# Substitutions in a minibinder against a bacterial acyltransferase

The target is a bacterial acyltransferase.

Target sequence: MGAWSFLGNGVEIDCQGNITIGSHVLISPGCFITDHNHGTLADKRIDQQSCIAADIVIGDDVWLGTRSVILPGVTIGEGAVIAAGAVVNRDVHRYTVVAGIPARRIGQRDGKK

Starting binder: QPRRILRVLELADGRQVVIVVEAPLGVPSSAVNAALREANRGVAAGEVSPEFDAARPPDRPLSPAEERLREAAERGIPVRAERLRQ

The predicted pose of the binder on its target:
């Protein structure tokens, strides 16, 4: 637990591969982080298909807003802010603020470009 | 490699407990989620110790809820709870 600044109530991290979380990260209540999905071929039930993992990296000084979702394969750059309720399916540049479903840039942190 | 699910639960007194399920690949997600939910409910209700490892249970009488978790661990769905240090 030593690398994490704060984990809110109800946070869930569902890992089959590698999820790396930096220092001074604030993970607000209800966030969900998953690094894998089931296969979706139509010839089998989904729960009988192998999962496909893609690593997640969360940089230092990141803030994950309440009930945000981080999907497989995403790299979140240092200092990024994930707005409450956002679903992040793409990399987020350092010091960038993203929001929505799917998350997109809505700004950057004060003093950064 | 095994699937690992961590869930943070805040108790009424403000302390936090992490509930962990480590399940072999091939265990249905529904069974893993059911075990996680049962453990979460048991700890929240005070029926499961917030420091309980179903795969290595303590040498003391177990509550009925702890016994069910121990039985699930024998079937390959080990659940544990541990207090966060902070």
């Amino acid at each position: 637990m030593g690398a994490w600044s704060f984990l809110g109530n109800g946070v869930e991290i569902d890992c089959q591969g590698n999820i790396t979380i930096g220092s001074h990260v604030l993970i607000s209540p209800g966030c969900f982080i998953t690094d894998h999905n089931h296969g979706t071929l139509a010839d089998k039930r989904i729960d009988q298909q192998s999962c496909i993992a893609a690593d997640i990296v969360i940089g230092d000084d990141v803030w994950l807003g309440t009930r945000s979702v981080i999907l497989p394969g995403v790299t979140i750059g240092e200092g990024a802010v994930i707005a409450a309720g956002a679903v992040v399916n793409r990399d987020v540049h350092r010091y960038t603020v993203v929001a929505g479903i799917p998350a997109r840039r809505i700004g950057q942190r004060d003093g950064k470009k | 490699q095994p699937r690992r699910i961590l869930r943070v639960l805040e108790l009424a007194d403000g302390r936090q407990v992490v509930i962990v399920v480590e399940a072999p690949l091939g265990v249905p997600s529904s069974a893993v989620n059911a075990a996680l939910r049962e453990a979460n409910r048991g700890v929240a209700a005070g029926e499961v110790s917030p420091e309980f490892d179903a795969a290595r249970p303590p040498d003391r009488p177990l509550s009925p809820a702890e016994e069910r978790l121990r039985e699930a661990a024998e079937r390959g769905i080990p659940v544990r709870a541990e207090r966060l240090r902070q």

All structures and outcomes here come from computation, and none has been measured in an experiment.

## Round 1

Q16→L gives a far better predicted binder. The starting design cannot be placed reliably on the target, whereas the variant docks with L16, in the binder's second strand, against target N9. Replacing a polar amide with a hydrophobic side chain plausibly gives this target loop a better surface to rest on. The variant becomes the parent, the design on which further substitutions are made.

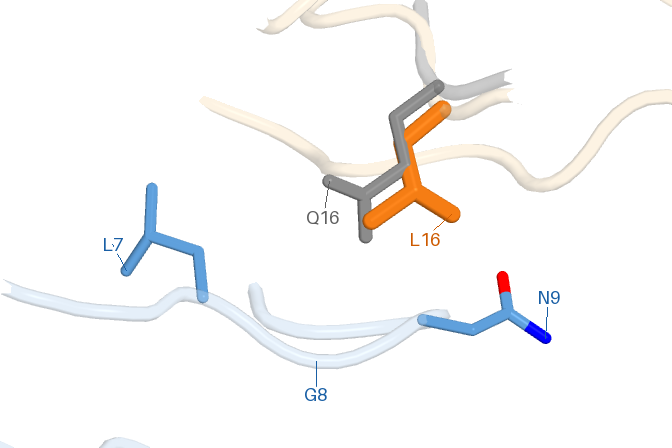
Q16→L near target L7, G8 and N9, with the old side chain gray, the new one orange and target residues blue. These views use one predicted model apiece and draw its polar contacts as dashes; the text goes by what most predictions agree on, which may be fewer bonds.

## Round 2

R3→F + E10→R is expected to hurt badly, and the parent stays. In the parent's first strand, R3 forms a salt bridge with target D14 and lies against target Q16, while E10 hydrogen-bonds to target N9. The variant has no reliable placement. Phenylalanine cannot make the salt bridge and arginine reverses the charge at position 10, so either could be responsible.

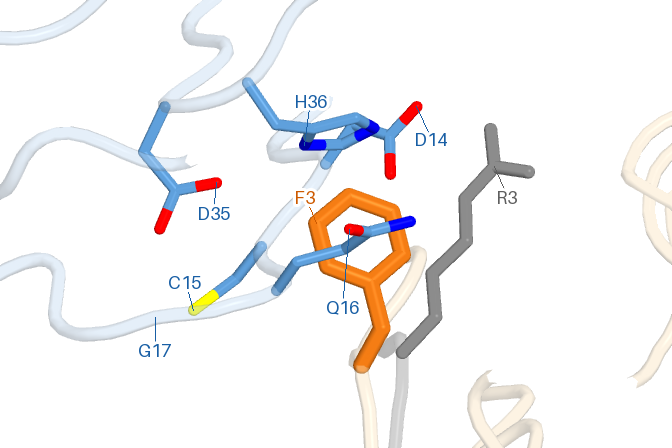
R3→F overlaid on the parent's pose, with target D14, C15, Q16, G17, D35 and H36.

## Round 3

R4→K + E38→L + L84→Q is expected to enhance affinity, and all three are carried forward. K4 keeps the backbone hydrogen bond to target C15, and position 38, in the first helix, makes no lasting target contact. The binder's loop residue L84 touches only target L7, whereas Q84 also reaches target F6 and hydrogen-bonds to the L7 backbone, taking over from binder Q86. Binder L6 gains contact with target L7, and binder L16 with target F6. A closer fit around this target loop may explain the gain, but no substitution is isolated.

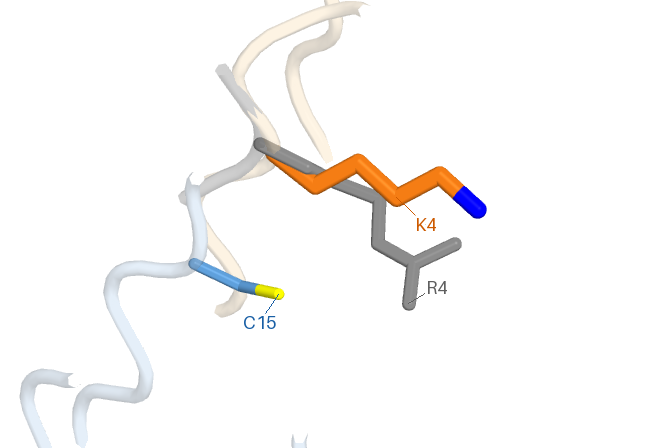
R4→K beside target C15.

## Round 4

L6→F + L16→I is far inferior by the score and is dropped. The new phenylalanine keeps the backbone bond and packing with target I13 but loses target L7. I16 no longer holds target F6 or N9. The hydrogen bond from binder E10 to target N9 also goes, as do binder Q84's contact with target F6 and bond to target L7. The altered shapes appear to loosen the fit along the whole loop.

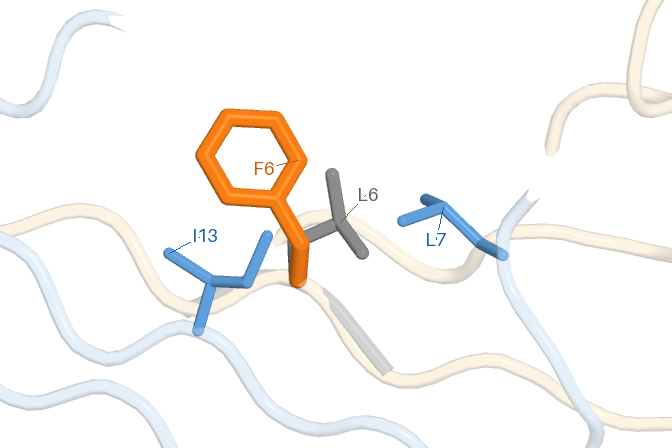
L6→F with target L7 and I13.

## Round 5

K4→L makes a much poorer predicted binder, so lysine stays. In the parent, K4 pairs with target C15 through its backbone, while the variant finds no dependable pose. Leucine could make the same bond, so the contacts do not explain the loss. A long, positively charged side chain may be preferred here.

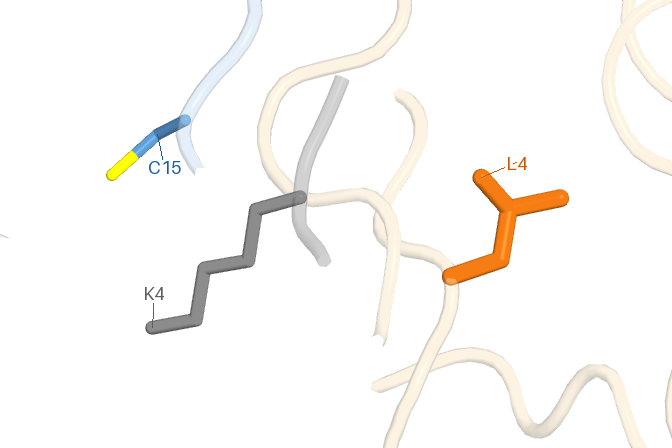
K4→L superimposed on the parent's pose beside target C15.

## Round 6

P2→A + L6→I + E74→R is expected to help, and the variant becomes the parent. A2 brushes target C15, as proline does, and now also target Q16. I6 keeps the backbone bond to target I13 but gives up target L7. Its packing against I13 is missing here, though present in later comparisons. Position 74, in the second helix, has no stable target contact. These changes offer no clear reason for the gain.

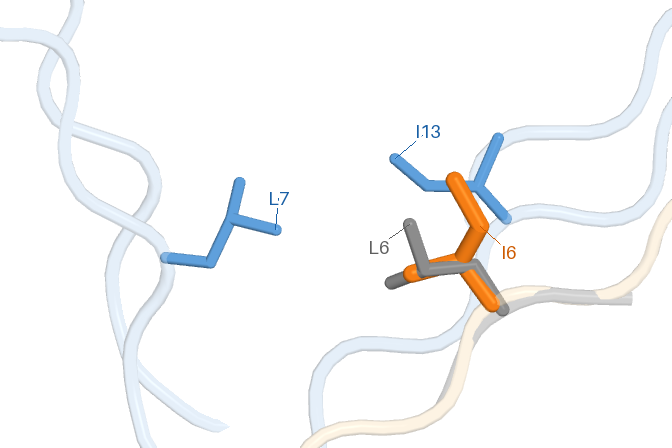
L6→I with target L7 and I13.

## Round 7

R7→S + V8→I + E10→S is expected to reduce affinity sharply and is not kept. In the parent, R7 forms a salt bridge with target E12, and E10 bonds to target N9. Between them, V8 nestles against target L7, G8, N9 and V11 and pairs its backbone with target G10 and V11. The variant cannot be docked with confidence. The serines remove charge and reach, and isoleucine may crowd the valine's site, but these effects cannot be separated.

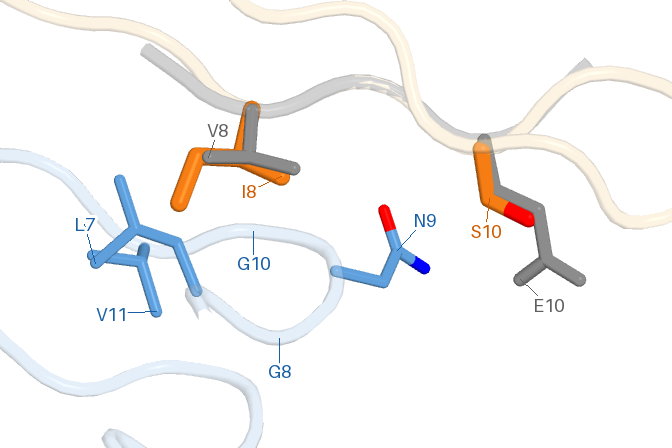
V8→I and E10→S overlaid on the parent's pose, with target L7, G8, N9, G10 and V11.

## Round 8

N40→H + P78→V is superior by the score, and both substitutions join the parent. Neither position 40, in the first helix, nor position 78, in the fourth strand, touches the target consistently before or after. Valine generally suits a strand better than proline, so the effect may lie in the binder's own fold, but the contacts cannot say.

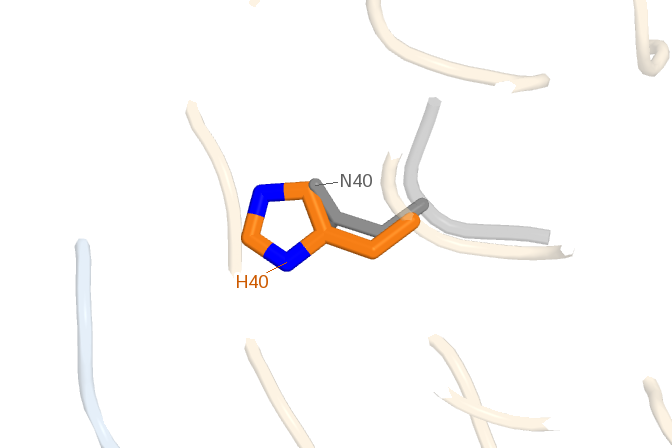
N40→H, with no target residue near enough to draw.

## Round 9

K4→Y + I5→F + L25→F is expected to be a far weaker binder, leaving the parent unchanged. The parent's K4 pairs with target C15, I5 lies across target E12 and D14, and the loop residue L25 rests on target Q16. With aromatic rings at all three positions, no trustworthy pose emerges. Their bulk may fit poorly along this largely polar stretch.

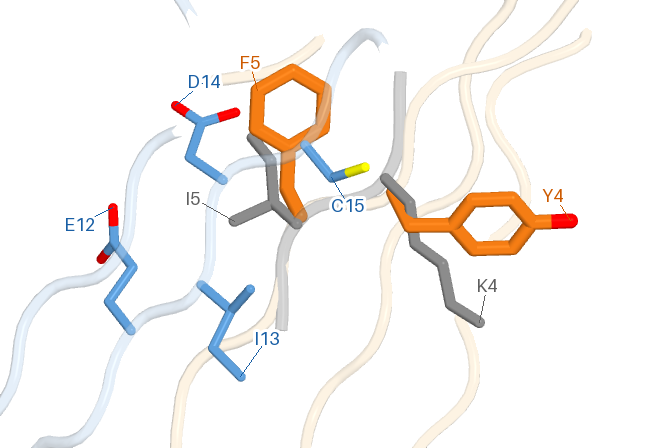
K4→Y and I5→F placed on the parent's pose, with target E12, I13, D14 and C15.

## Round 10

E10→D + Q84→K + Q86→L yields a much poorer predicted binder and is discarded. D10 keeps the backbone bond and packing with target N9 but loses glutamate's additional hydrogen bond, probably because it is shorter. K84 still bonds to the target L7 backbone but no longer lies against target F6 or L7, and binder L16 also loses F6. Position 86 has no lasting contact either way. The thinner contact with the loop may account for the decline.

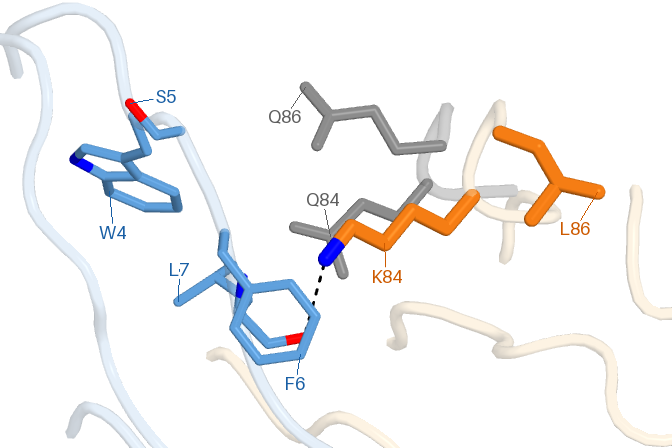
Q84→K and Q86→L with target W4, S5, F6 and L7.

## Round 11

E10→D + Q84→N is expected to hurt greatly, and the parent stands. Each substitution keeps the functional group and shortens the side chain by one carbon. D10 again loses the additional hydrogen bond to target N9. N84 keeps the bond to the target L7 backbone but loses the packing with target F6 and L7. Reach therefore seems to matter at one or both positions.

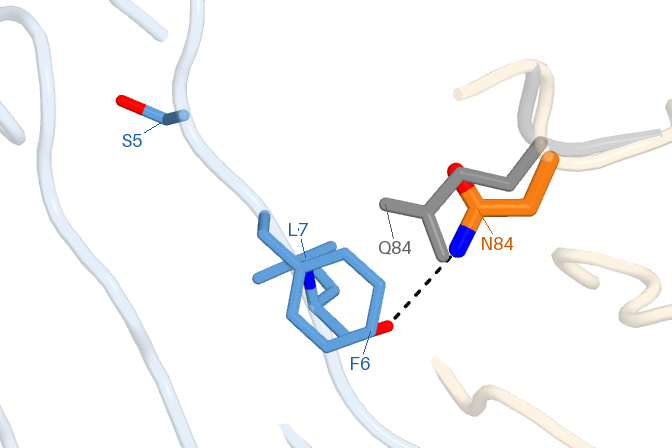
Q84→N with target S5, F6 and L7.

## Round 12

K4→T + L16→F is inferior by the score and is set aside. T4 preserves the backbone bond to target C15, and F16 touches target F6 and N9 as leucine does. The visible loss is a hydrogen bond from binder E10 to target N9. The larger ring might disturb that neighboring contact, though removing lysine could also contribute.

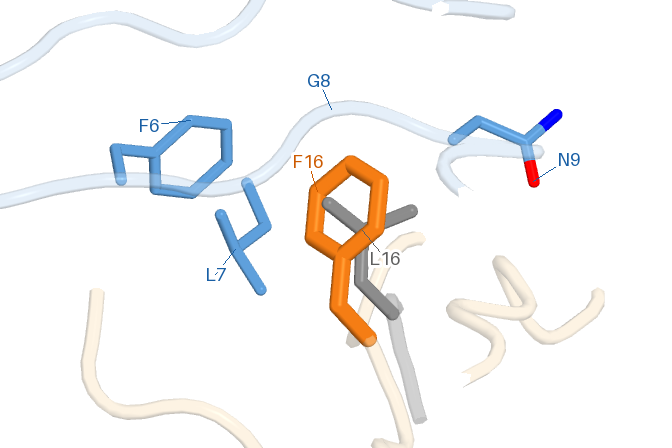
L16→F with target F6, L7, G8 and N9.

## Round 13

I5→L + Q84→K + Q86→R is expected to reduce affinity substantially, so none is kept. L5 covers target E12 and D14 as isoleucine does, and R86, like the glutamine it replaces, finds no stable partner. K84 loses both the packing with target F6 and L7 and the bond to the L7 backbone. That is the clearest change, although its effect is not isolated.

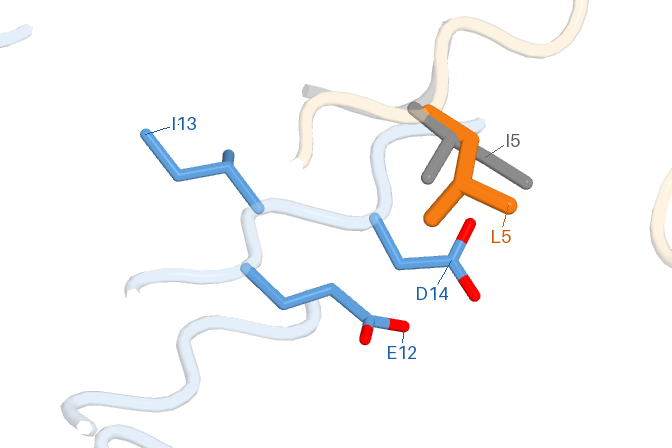
I5→L with target E12, I13 and D14.

## Round 14

I6→V + L16→R + R56→E is a far poorer predicted binder than the parent, which stays. The smaller V6 pairs with the target I13 backbone but no longer packs against that residue. R16 keeps target F6 and loses target N9, while loop position 56 remains without lasting contact. Binder E10 also loses a hydrogen bond to N9, and binder Q84 loses F6. Less hydrophobic bulk at 6 and a charge at 16 may both loosen the fit.

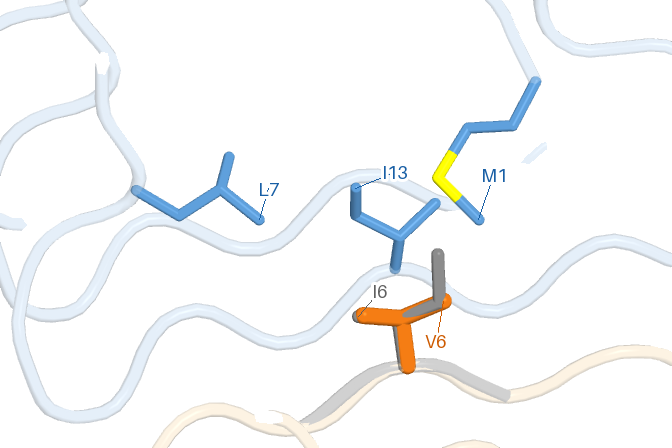
I6→V with target M1, L7 and I13.

## Round 15

K4→G + I6→Y + L9→Q is far inferior by the score and is not carried forward. G4 still pairs with target C15, Y6 still bonds to and lies against target I13, and Q9 grazes target N9 as leucine does. The contacts leave the result unexplained, though glycine's flexibility could destabilize the first strand.

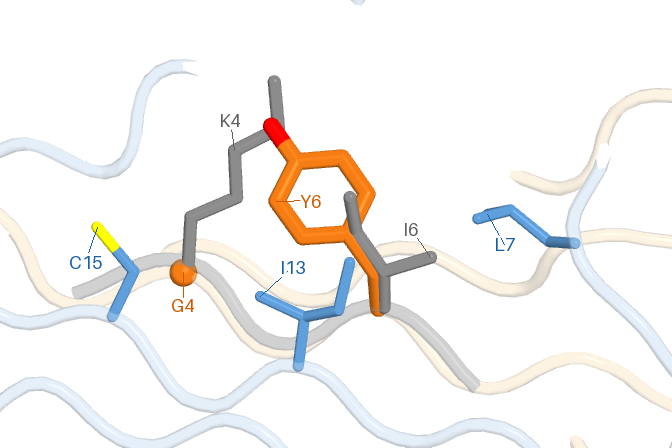
I6→Y and K4→G with target L7, I13 and C15.

## Round 16

A2→G + R7→P + Q84→Y is expected to be a much weaker binder and is dropped. The binder adopts a different pose. R7's salt bridge with target E12 disappears, and P7 only skims target F6 and I21. Y84 keeps none of glutamine's contacts, and G2 brushes target Q16 but no longer C15. Proline and glycine both tend to disrupt strands, which may contribute to the shift.

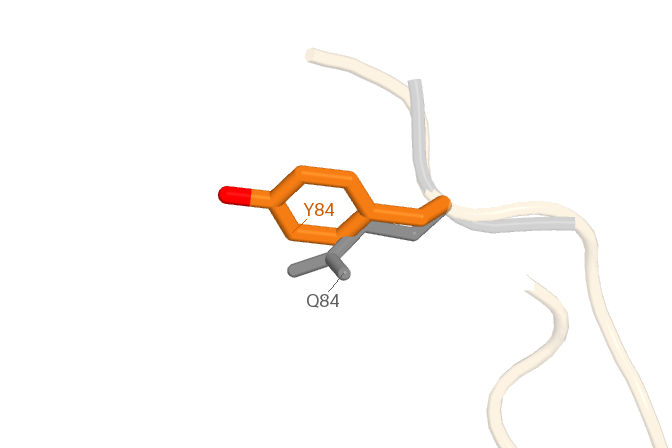
Q84→Y with the old binder overlaid on the new pose and no target residue near enough to draw.

## Round 17

I6→V + L16→I is expected to hurt severely, and the parent is retained. V6 again keeps the backbone bond to target I13 without the packing. I16 leaves target F6 and N9 and merely grazes target L7, while binder E10 loses a hydrogen bond to N9. Round 4 shows similar losses with I16, suggesting that a side chain branched next to the backbone fits poorly here.

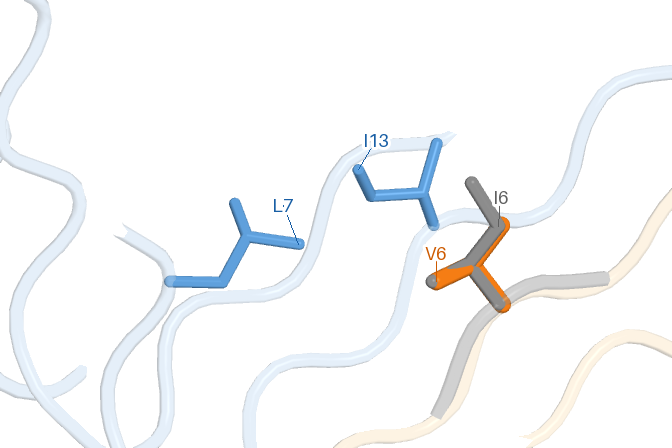
I6→V with target L7 and I13.

## Round 18

K4→F + E10→I + L16→N gives a much poorer predicted binder and is not kept. F4 retains the backbone bond to target C15. I10 keeps the backbone bond and packing with target N9, but its side chain cannot hydrogen-bond. N16 trades leucine's packing against target F6 and N9 for a bond to the target L7 backbone, which apparently does not offset the other changes.

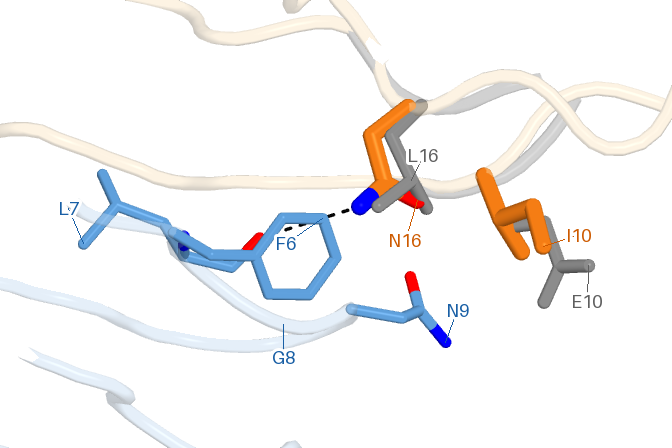
L16→N and E10→I with target F6, L7, G8 and N9.

## Final design

The best design overall is the parent from round 8, carrying P2→A + R4→K + L6→I + Q16→L + E38→L + N40→H + E74→R + P78→V + L84→Q. It is a far better predicted binder than the start, with a confidently modelled interface.

Final sequence: QARKIIRVLELADGRLVVIVVEAPLGVPSSAVNAALRLAHRGVAAGEVSPEFDAARPPDRPLSPAEERLREAARRGIVVRAERQRQ

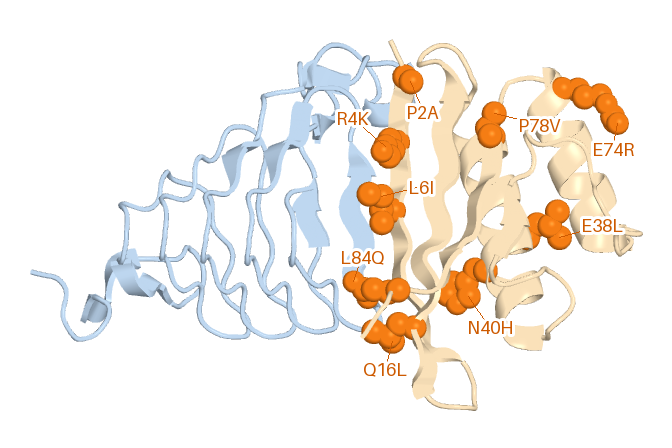
The final complex, with the target pale blue, the binder pale orange and side chains that differ from the start as orange spheres.

## What the predictions favor

The predictions favor a binder whose first strand pairs with the target's backbone, joining binder positions 4, 6 and 8 to target C15, I13 and G10/V11, respectively. Binder R3 and R7 supply positive charges for target D14 and E12. Medium-sized aliphatic side chains provide the packing: I5 against target E12 and D14, I6 against target I13, V8 against target L7, G8 and V11, and L25 against target Q16. Position 4 does best with lysine or arginine, although its contact is through the backbone.

At the target's F6 to N9 loop, the models favor leucine at binder position 16, the only gain traced to a single substitution. They also favor polar side chains long enough both to pack and to hydrogen-bond: glutamate at 10 for target N9, and glutamine at 84 for target F6 and L7.

The predictions disfavor removing the salt bridges, shortening positions 6, 10 or 84, placing lysine or tyrosine at 84, replacing L16, and putting aromatics, glycine or proline into the paired strand. Apart from the loss with K4→L, these cautions come from combined substitutions, so each alone is less certain.